Mutational analysis of a nanobody designed against a GST N-terminal domain-containing protein

Target, a GST N-terminal domain-containing protein: MKLVRWFLGCIILFFNFVFTPRSKKRASDEQAQLDQQTSQFKLYQFKACPFCVKVRRAIKREGLNIETRDAKDNEQYRQELLEQGGKVKVPCLRIEQNGQVQWLYESNDIIAYLNKVAA

Starting nanobody (VHH), numbered sequentially along the chain: QVQLVESGGGLVQAGGSLRLSCAASGSIYSAYFWGWYRQAPGKQRDFLAVIDEYGGTKYADSVKGRFTISRDNAKNTAYLQMNSLKVEDTAVYYCAALDMDYEPGLYWGQGTQVTVSS

All structures and effects described here came from structure prediction, not measurement, and real binding may differ.

(1) The nanobody bearing Tyr32Lys, Tyr54Trp and Asp101Gln was predicted to bind less well than the starting design. Before mutation, Tyr32 in CDR1 lay against target Ile12 and Lys54, and Tyr54 in CDR2 against target Pro21 and Arg61. Asp101 in CDR3 formed a salt bridge with target Lys54 and a hydrogen bond with target Asn108. The variant could not be placed reliably on the target. A lysine beside target Lys54 may have been repelled, but the mutations could not be judged separately. The starting sequence remained the working design.

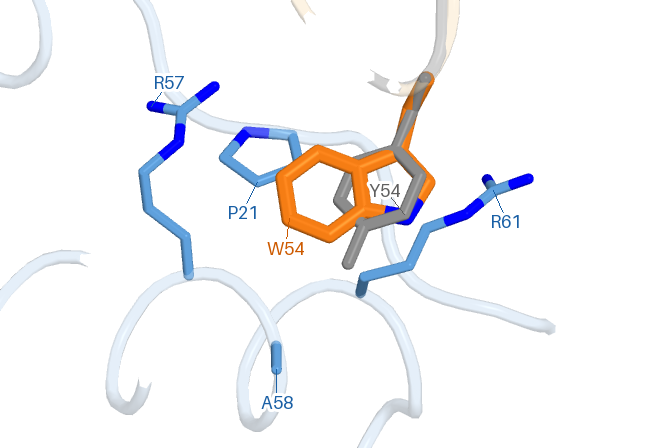
Tyr54Trp overlaid on the earlier pose near target Pro21, Arg57, Ala58 and Arg61, with the old side chain in gray, the new one in orange and target residues in blue. Each close-up shows one of several predicted models, with close polar atoms joined by dashes; the text goes by what most predictions agree on, which may be fewer bonds.

(2) Introducing Leu98Tyr in CDR3 gave a weaker predicted binder. Leu98 had only grazed Leu8 on a hydrophobic target helix, and with tyrosine no dependable binding mode emerged. The bulky ring and its hydroxyl may have fitted poorly where a smaller aliphatic side chain had sat. The mutation was not kept.

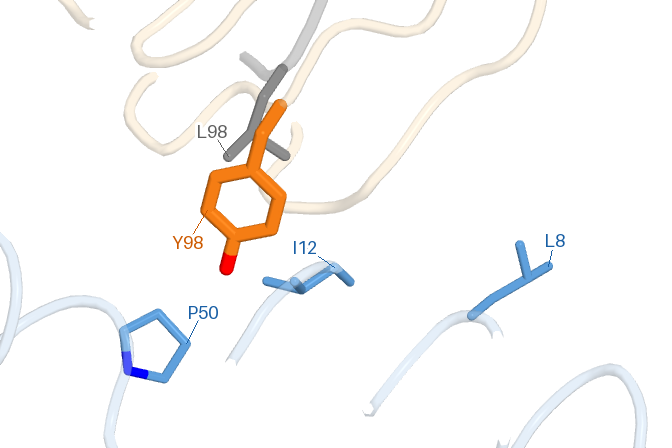
Leu98Tyr with target Leu8, Ile12 and Pro50.

(3) Asp52Ser in CDR2 was assessed computationally as a probable loss in binding. The aspartate had rested on target Phe19 and formed a salt bridge with target Arg57, whereas the variant's placement was uncertain. Serine is shorter and uncharged, so loss of the charge pair was a likely cause. Asp52 was retained.

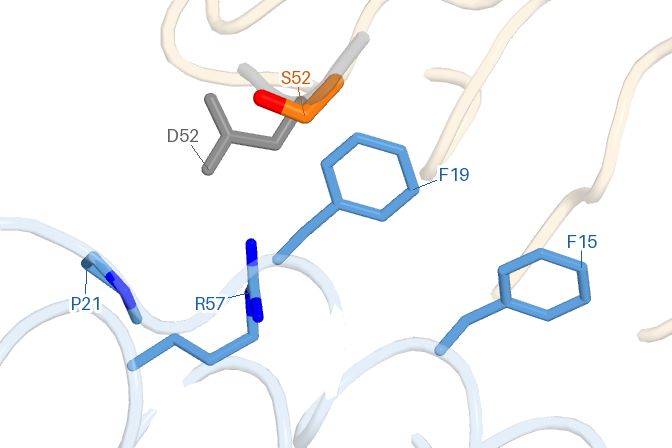
Asp52Ser with target Phe15, Phe19, Pro21 and Arg57.

(4) Following Phe33Leu in CDR1, the modelled complex was less stable. Phe33 had packed against target Phe15 and Arg57, and the leucine variant yielded no reliable arrangement. Leucine is also hydrophobic, but it lacks the flat aromatic face that can meet both another ring and an arginine, which may explain the loss. The working design was unchanged.

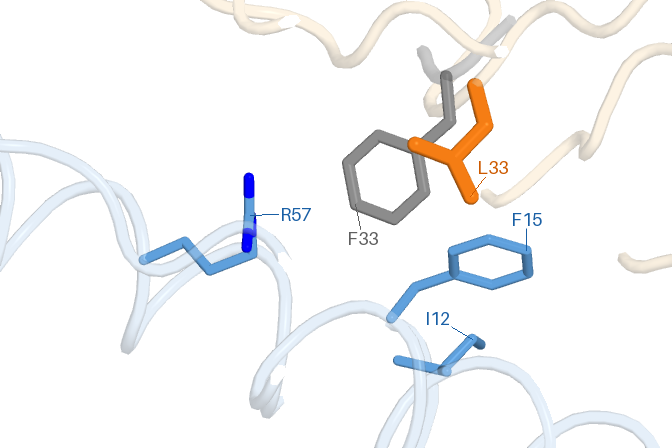
Phe33Leu with target Ile12, Phe15 and Arg57.

(5) The variant carrying Tyr54Leu, Pro104Tyr and Gly105Val was expected to hold the target less well than the working design. Tyr54 had covered target Pro21 and Arg61. In CDR3, Pro104 had brushed target Leu8 and Phe51, and Gly105 had brushed target Leu8. No trustworthy complex was obtained. Removing the CDR2 ring could have cost packing, and replacing proline and glycine could have reshaped CDR3, but these effects were not separated. None of the mutations was kept.

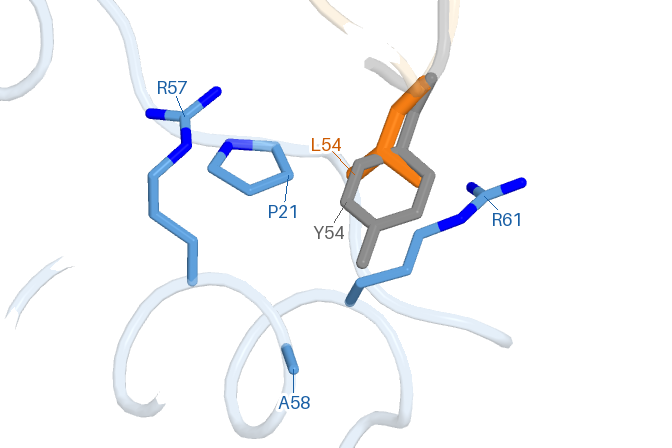
Tyr54Leu overlaid on the earlier pose, with target Pro21, Arg57, Ala58 and Arg61.

(6) With Phe33Tyr, the nanobody became a weaker binder in the prediction, and its position on the target was no longer well defined. The mutation only added a hydroxyl to the ring that had met target Phe15 and Arg57. Taken with the leucine variant, this suggested a snug site that suited an aromatic ring but had little tolerance for a polar tip. Phe33 stayed.

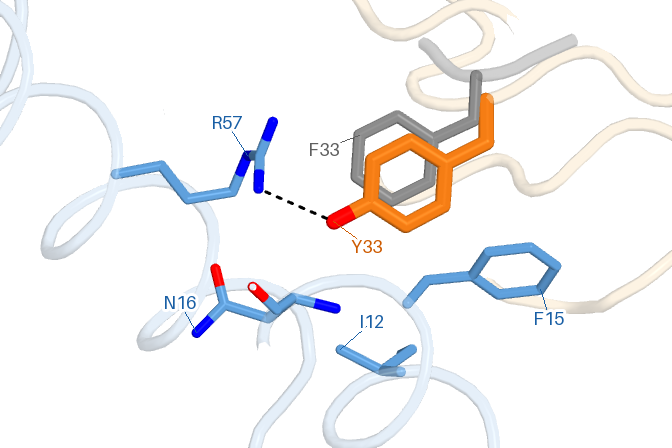
Phe33Tyr with target Ile12, Phe15, Asn16 and Arg57.

(7) Lys58Asp in CDR2 was scored as a likely setback for predicted binding. Lys58 had lain across target Val18 and Phe19, where the helix gives way to a loop, and the variant found no convincing pose. Lysine's long hydrocarbon stem can cover such nonpolar residues, whereas aspartate would probably bring a charge close to them and cover little. The mutation was discarded.

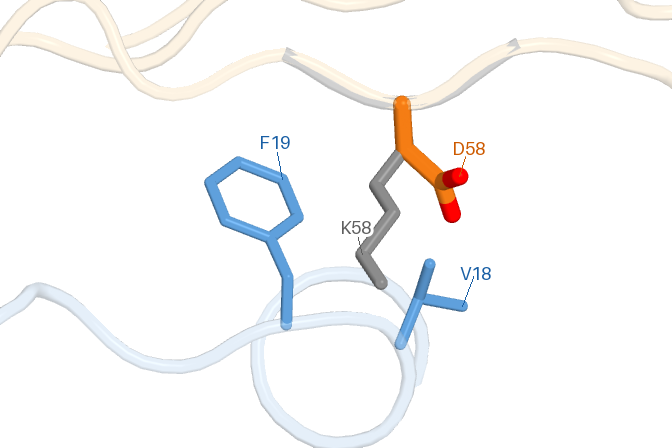
Lys58Asp overlaid on the earlier pose, with target Val18 and Phe19.

(8) After Glu53Asp in CDR2, the complex was computed to be less stable. Glu53 had formed a salt bridge with target Arg57, and the variant could not be positioned with confidence. Because the charge was preserved and the side chain shortened by one methylene, reach or geometry appeared to matter here. Glu53 was retained.

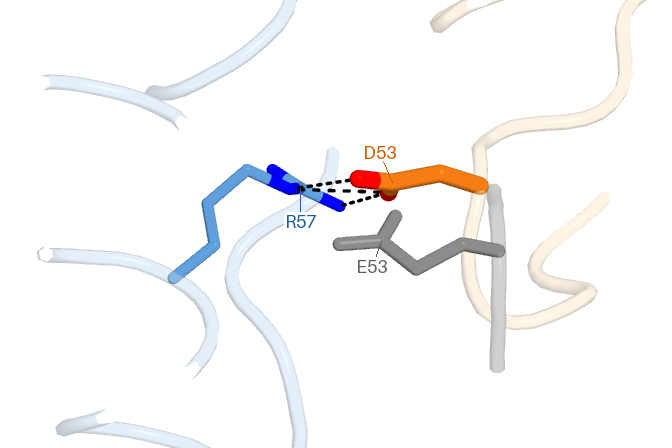
Glu53Asp with target Arg57.

(9) The nanobody bearing Glu103Leu in CDR3 was predicted to bind about as well as the working design. Neither side chain touched the target consistently, although the pose shifted. Binder Phe33 and Val50 gained packing with target Phe19, as did binder Leu98 with target Ile12. Meanwhile, binder Asp52 and Met100 lost their packing with target Phe19 and Lys54, respectively, and binder Asp101 lost its hydrogen bond to target Asn108. These changes may have offset one another. The mutation was not carried forward.

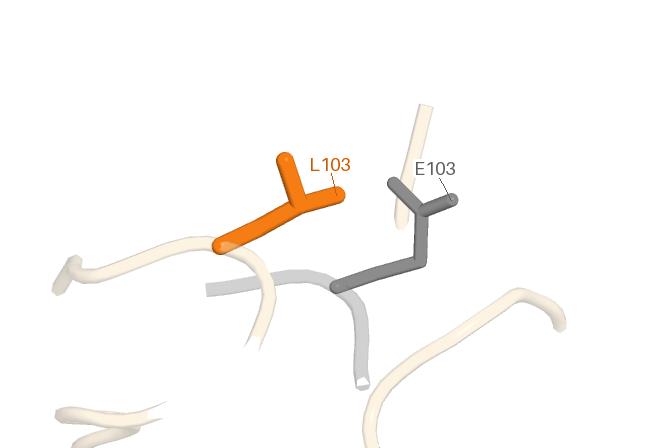
Glu103Leu, with no target residue near enough to be drawn.

(10) Substituting Ser30Glu, Tyr32Asp and Tyr54Asp together weakened predicted binding and left the binding mode unresolved. Ser30 in CDR1 had made no lasting contact, but Tyr32 had packed against target Ile12 and Lys54, and Tyr54 against target Pro21 and Arg61. Although these target residues included positive charges, the added acids seemingly did not make up for the lost rings. No single mutation could be blamed, and the working design stood.

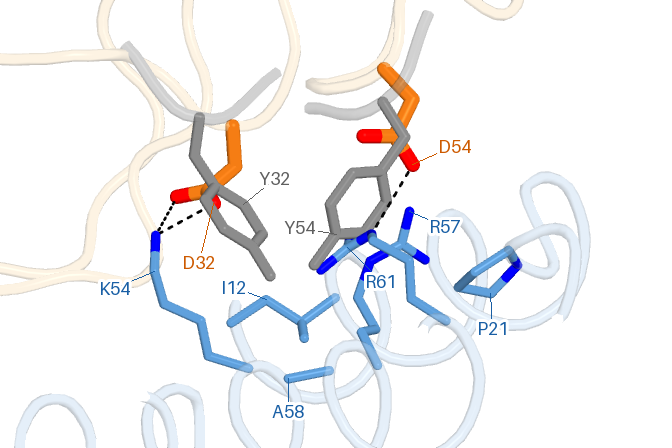
Tyr54Asp and Tyr32Asp with target Ile12, Pro21, Lys54, Arg57, Ala58 and Arg61.

(11) Asp101Ser in CDR3 was assessed computationally as a probable gain in binding. The salt bridge to target Lys54 and the hydrogen bond to target Asn108 were lost, and serine only skimmed target Phe51 and Asn108. However, binder Met100 exchanged its packing against target Lys54 for a backbone hydrogen bond to that residue, and binder Glu103 gained a salt bridge with target Arg5. A small neutral side chain may have let the loop settle more favorably, and the original salt bridge was evidently dispensable. This variant became the working design.

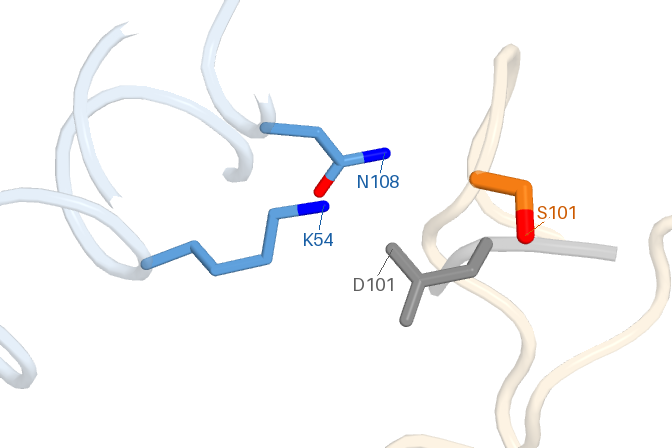
Asp101Ser with target Lys54 and Asn108.

(12) Following Tyr32His, Gly56Asp and Leu106Trp, the modelled complex was more stable. In the working design, Tyr32 had packed against target Ile12 and Lys54 and hydrogen-bonded to target Arg57; histidine kept only the Lys54 contact. Position 56 in CDR2 remained peripheral, with aspartate lightly touching target Arg22 as well as Phe19. In CDR3, Leu106 had scarcely reached target Leu8, whereas tryptophan lay against target Ile11 and Phe15.

Elsewhere, binder Phe33 gained contact with target Phe19, and binder Leu98 with target Ile11 and Phe15. Binder Met100 lost its packing with target Phe51 and its backbone hydrogen bond to target Lys54, and the salt bridge from binder Glu103 to target Arg5 disappeared. Broader coverage of the hydrophobic helix was a plausible source of the gain, although no mutation was tested alone. All three were carried forward.

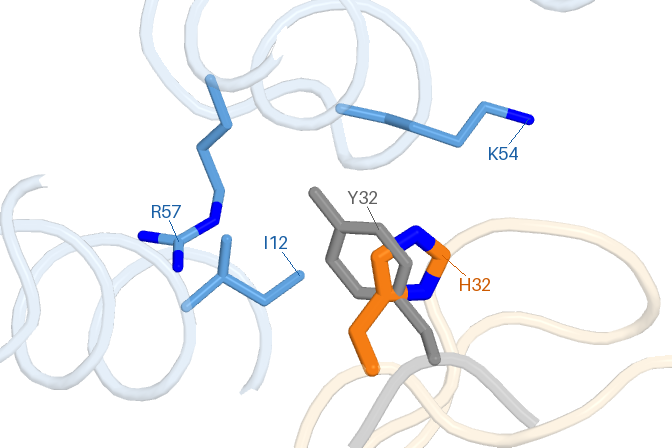
Tyr32His with target Ile12, Lys54 and Arg57.

(13) The variant carrying Leu98Ile was expected to hold the target better than the working design. Leucine had contacted target Ile11, Ile12 and Phe15, and isoleucine kept Ile12 and Phe15. Binder Trp106 gave up target Phe15 and gained target Phe7, while binder Met100 regained packing with target Lys54. The β-branched side chain may have helped its neighbors fit along the helix. Together with the tyrosine variant, this pointed to a preference for a compact aliphatic residue. The mutation was added to the working design.

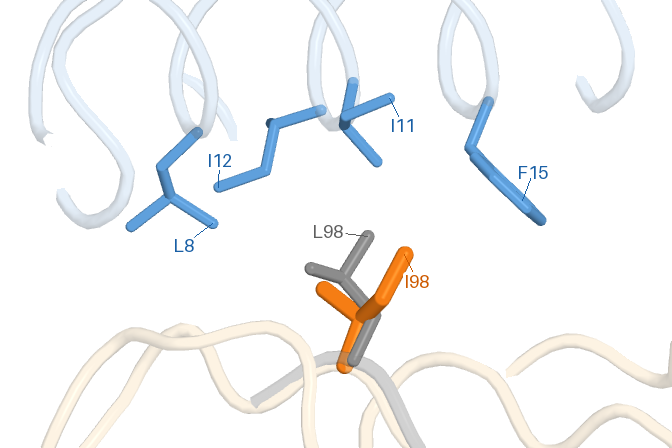
Leu98Ile with target Leu8, Ile11, Ile12 and Phe15.

(14) Introducing Pro104Phe gave a weaker predicted binder. Proline had by then packed against target Pro50 and Phe51; phenylalanine kept Pro50 and reached Leu8 and Ile12 in place of Phe51. Binder Asp56 gained packing with target Phe19, and binder Met100 and Ser101 gained backbone hydrogen bonds to target Lys54. Lost were Ser101's previous hydrogen bond to that lysine and the packing of binder Met100 with target Val53 and binder Trp106 with target Phe7. The contacts alone did not explain the outcome, though proline may have helped hold the loop in shape. Pro104 was retained.

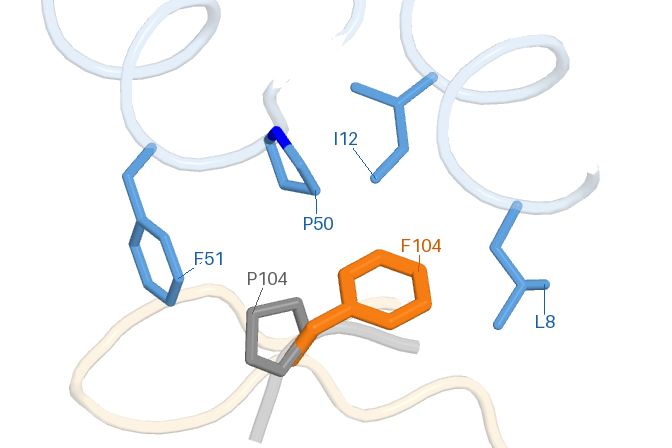
Pro104Phe with target Leu8, Ile12, Pro50 and Phe51.

(15) Val50Asp in CDR2 was assessed computationally as a large loss in binding. Valine had nestled against target Phe15 and Phe19, and the variant had no dependable pose. Burying a carboxylate against these rings would strip it of water without supplying a charged partner, a likely reason for the result. The mutation was discarded.

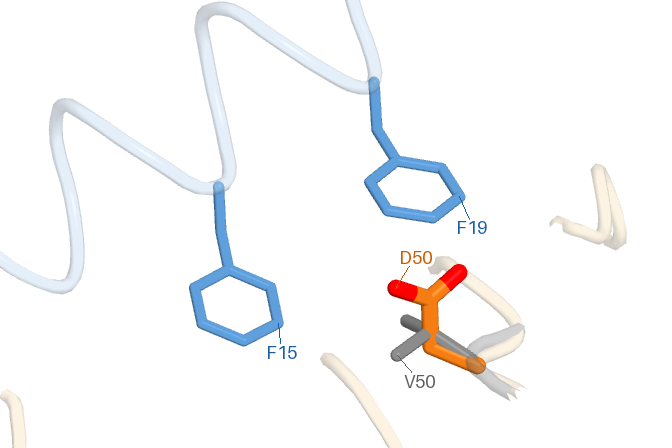
Val50Asp overlaid on the earlier pose, with target Phe15 and Phe19.

(16) After Phe33Gln, the complex was computed to be far less stable and could not be modelled reliably. Phe33 had been in contact with target Phe15, Phe19 and Arg57. A flexible, polar glutamine probably could not replace that packing, consistent with the need for a nonpolar ring inferred from the leucine and tyrosine variants. The working design was unchanged.

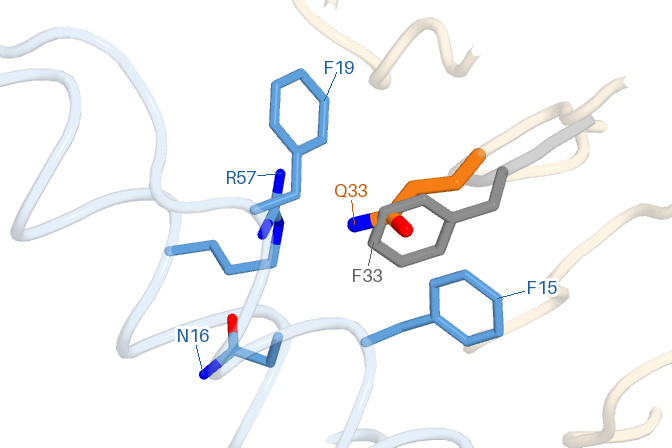
Phe33Gln with target Phe15, Asn16, Phe19 and Arg57.

(17) The nanobody bearing Asp52Arg was predicted to bind far less well than the working design. Asp52 had still rested on target Phe19 and paired with target Arg57, and no credible placement was found for the variant. Like serine, arginine removed the acidic partner, and it probably added crowding and repulsion from target Arg57. Asp52 was retained.

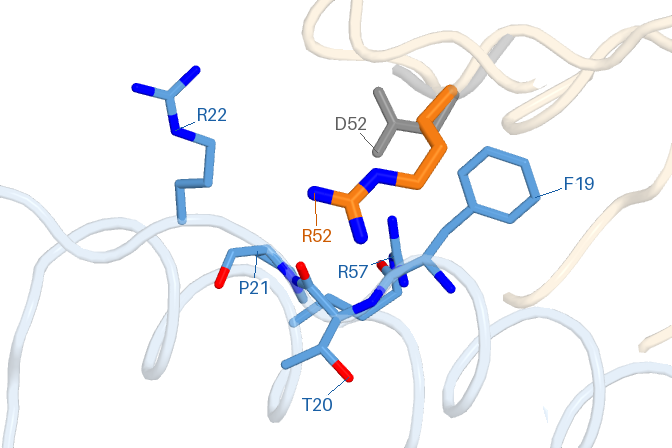
Asp52Arg with target Phe19, Thr20, Pro21, Arg22 and Arg57.

The best design overall was variant 13, which carried Tyr32His, Gly56Asp, Leu98Ile, Asp101Ser and Leu106Trp. It was predicted to bind far better than the starting nanobody, although confidence in its interface was only moderate.

Final sequence: QVQLVESGGGLVQAGGSLRLSCAASGSIYSAHFWGWYRQAPGKQRDFLAVIDEYGDTKYADSVKGRFTISRDNAKNTAYLQMNSLKVEDTAVYYCAAIDMSYEPGWYWGQGTQVTVSS

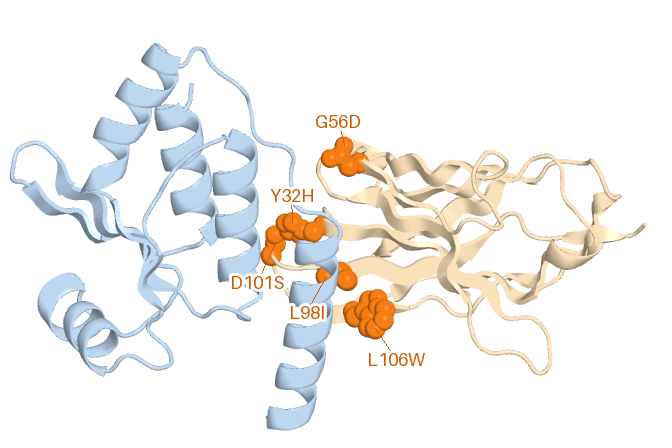
The final complex, with the target in pale blue, the nanobody in pale orange and side chains that differ from the start as orange spheres.

Overall, the predictions favored nonpolar coverage of the target surface formed by Phe7, Ile11, Ile12, Phe15 and Phe19. The binder supplied this through an unsubstituted ring at Phe33, compact aliphatic side chains at Val50 and Ile98, and a large ring at Trp106, whose individual contribution was not isolated. They also favored acids of suitable reach, binder Asp52 and Glu53, facing target Arg57, and the long side chain of binder Lys58 over target Val18 and Phe19. Binder Tyr54 covered target Pro21 and Arg61, but was replaced only alongside other mutations.

Around target Pro50, Phe51, Val53 and Lys54, the favored design packed with binder His32, Met100 and Pro104, and hydrogen-bonded to the lysine through a small, neutral Ser101 in place of an acid. The predictions disfavored a charge at binder position 50, loss or reversal of the charge at 52, a shorter acid at 53, aspartate at 58, aromatic rings at 98 and 104, and every replacement tried for Phe33.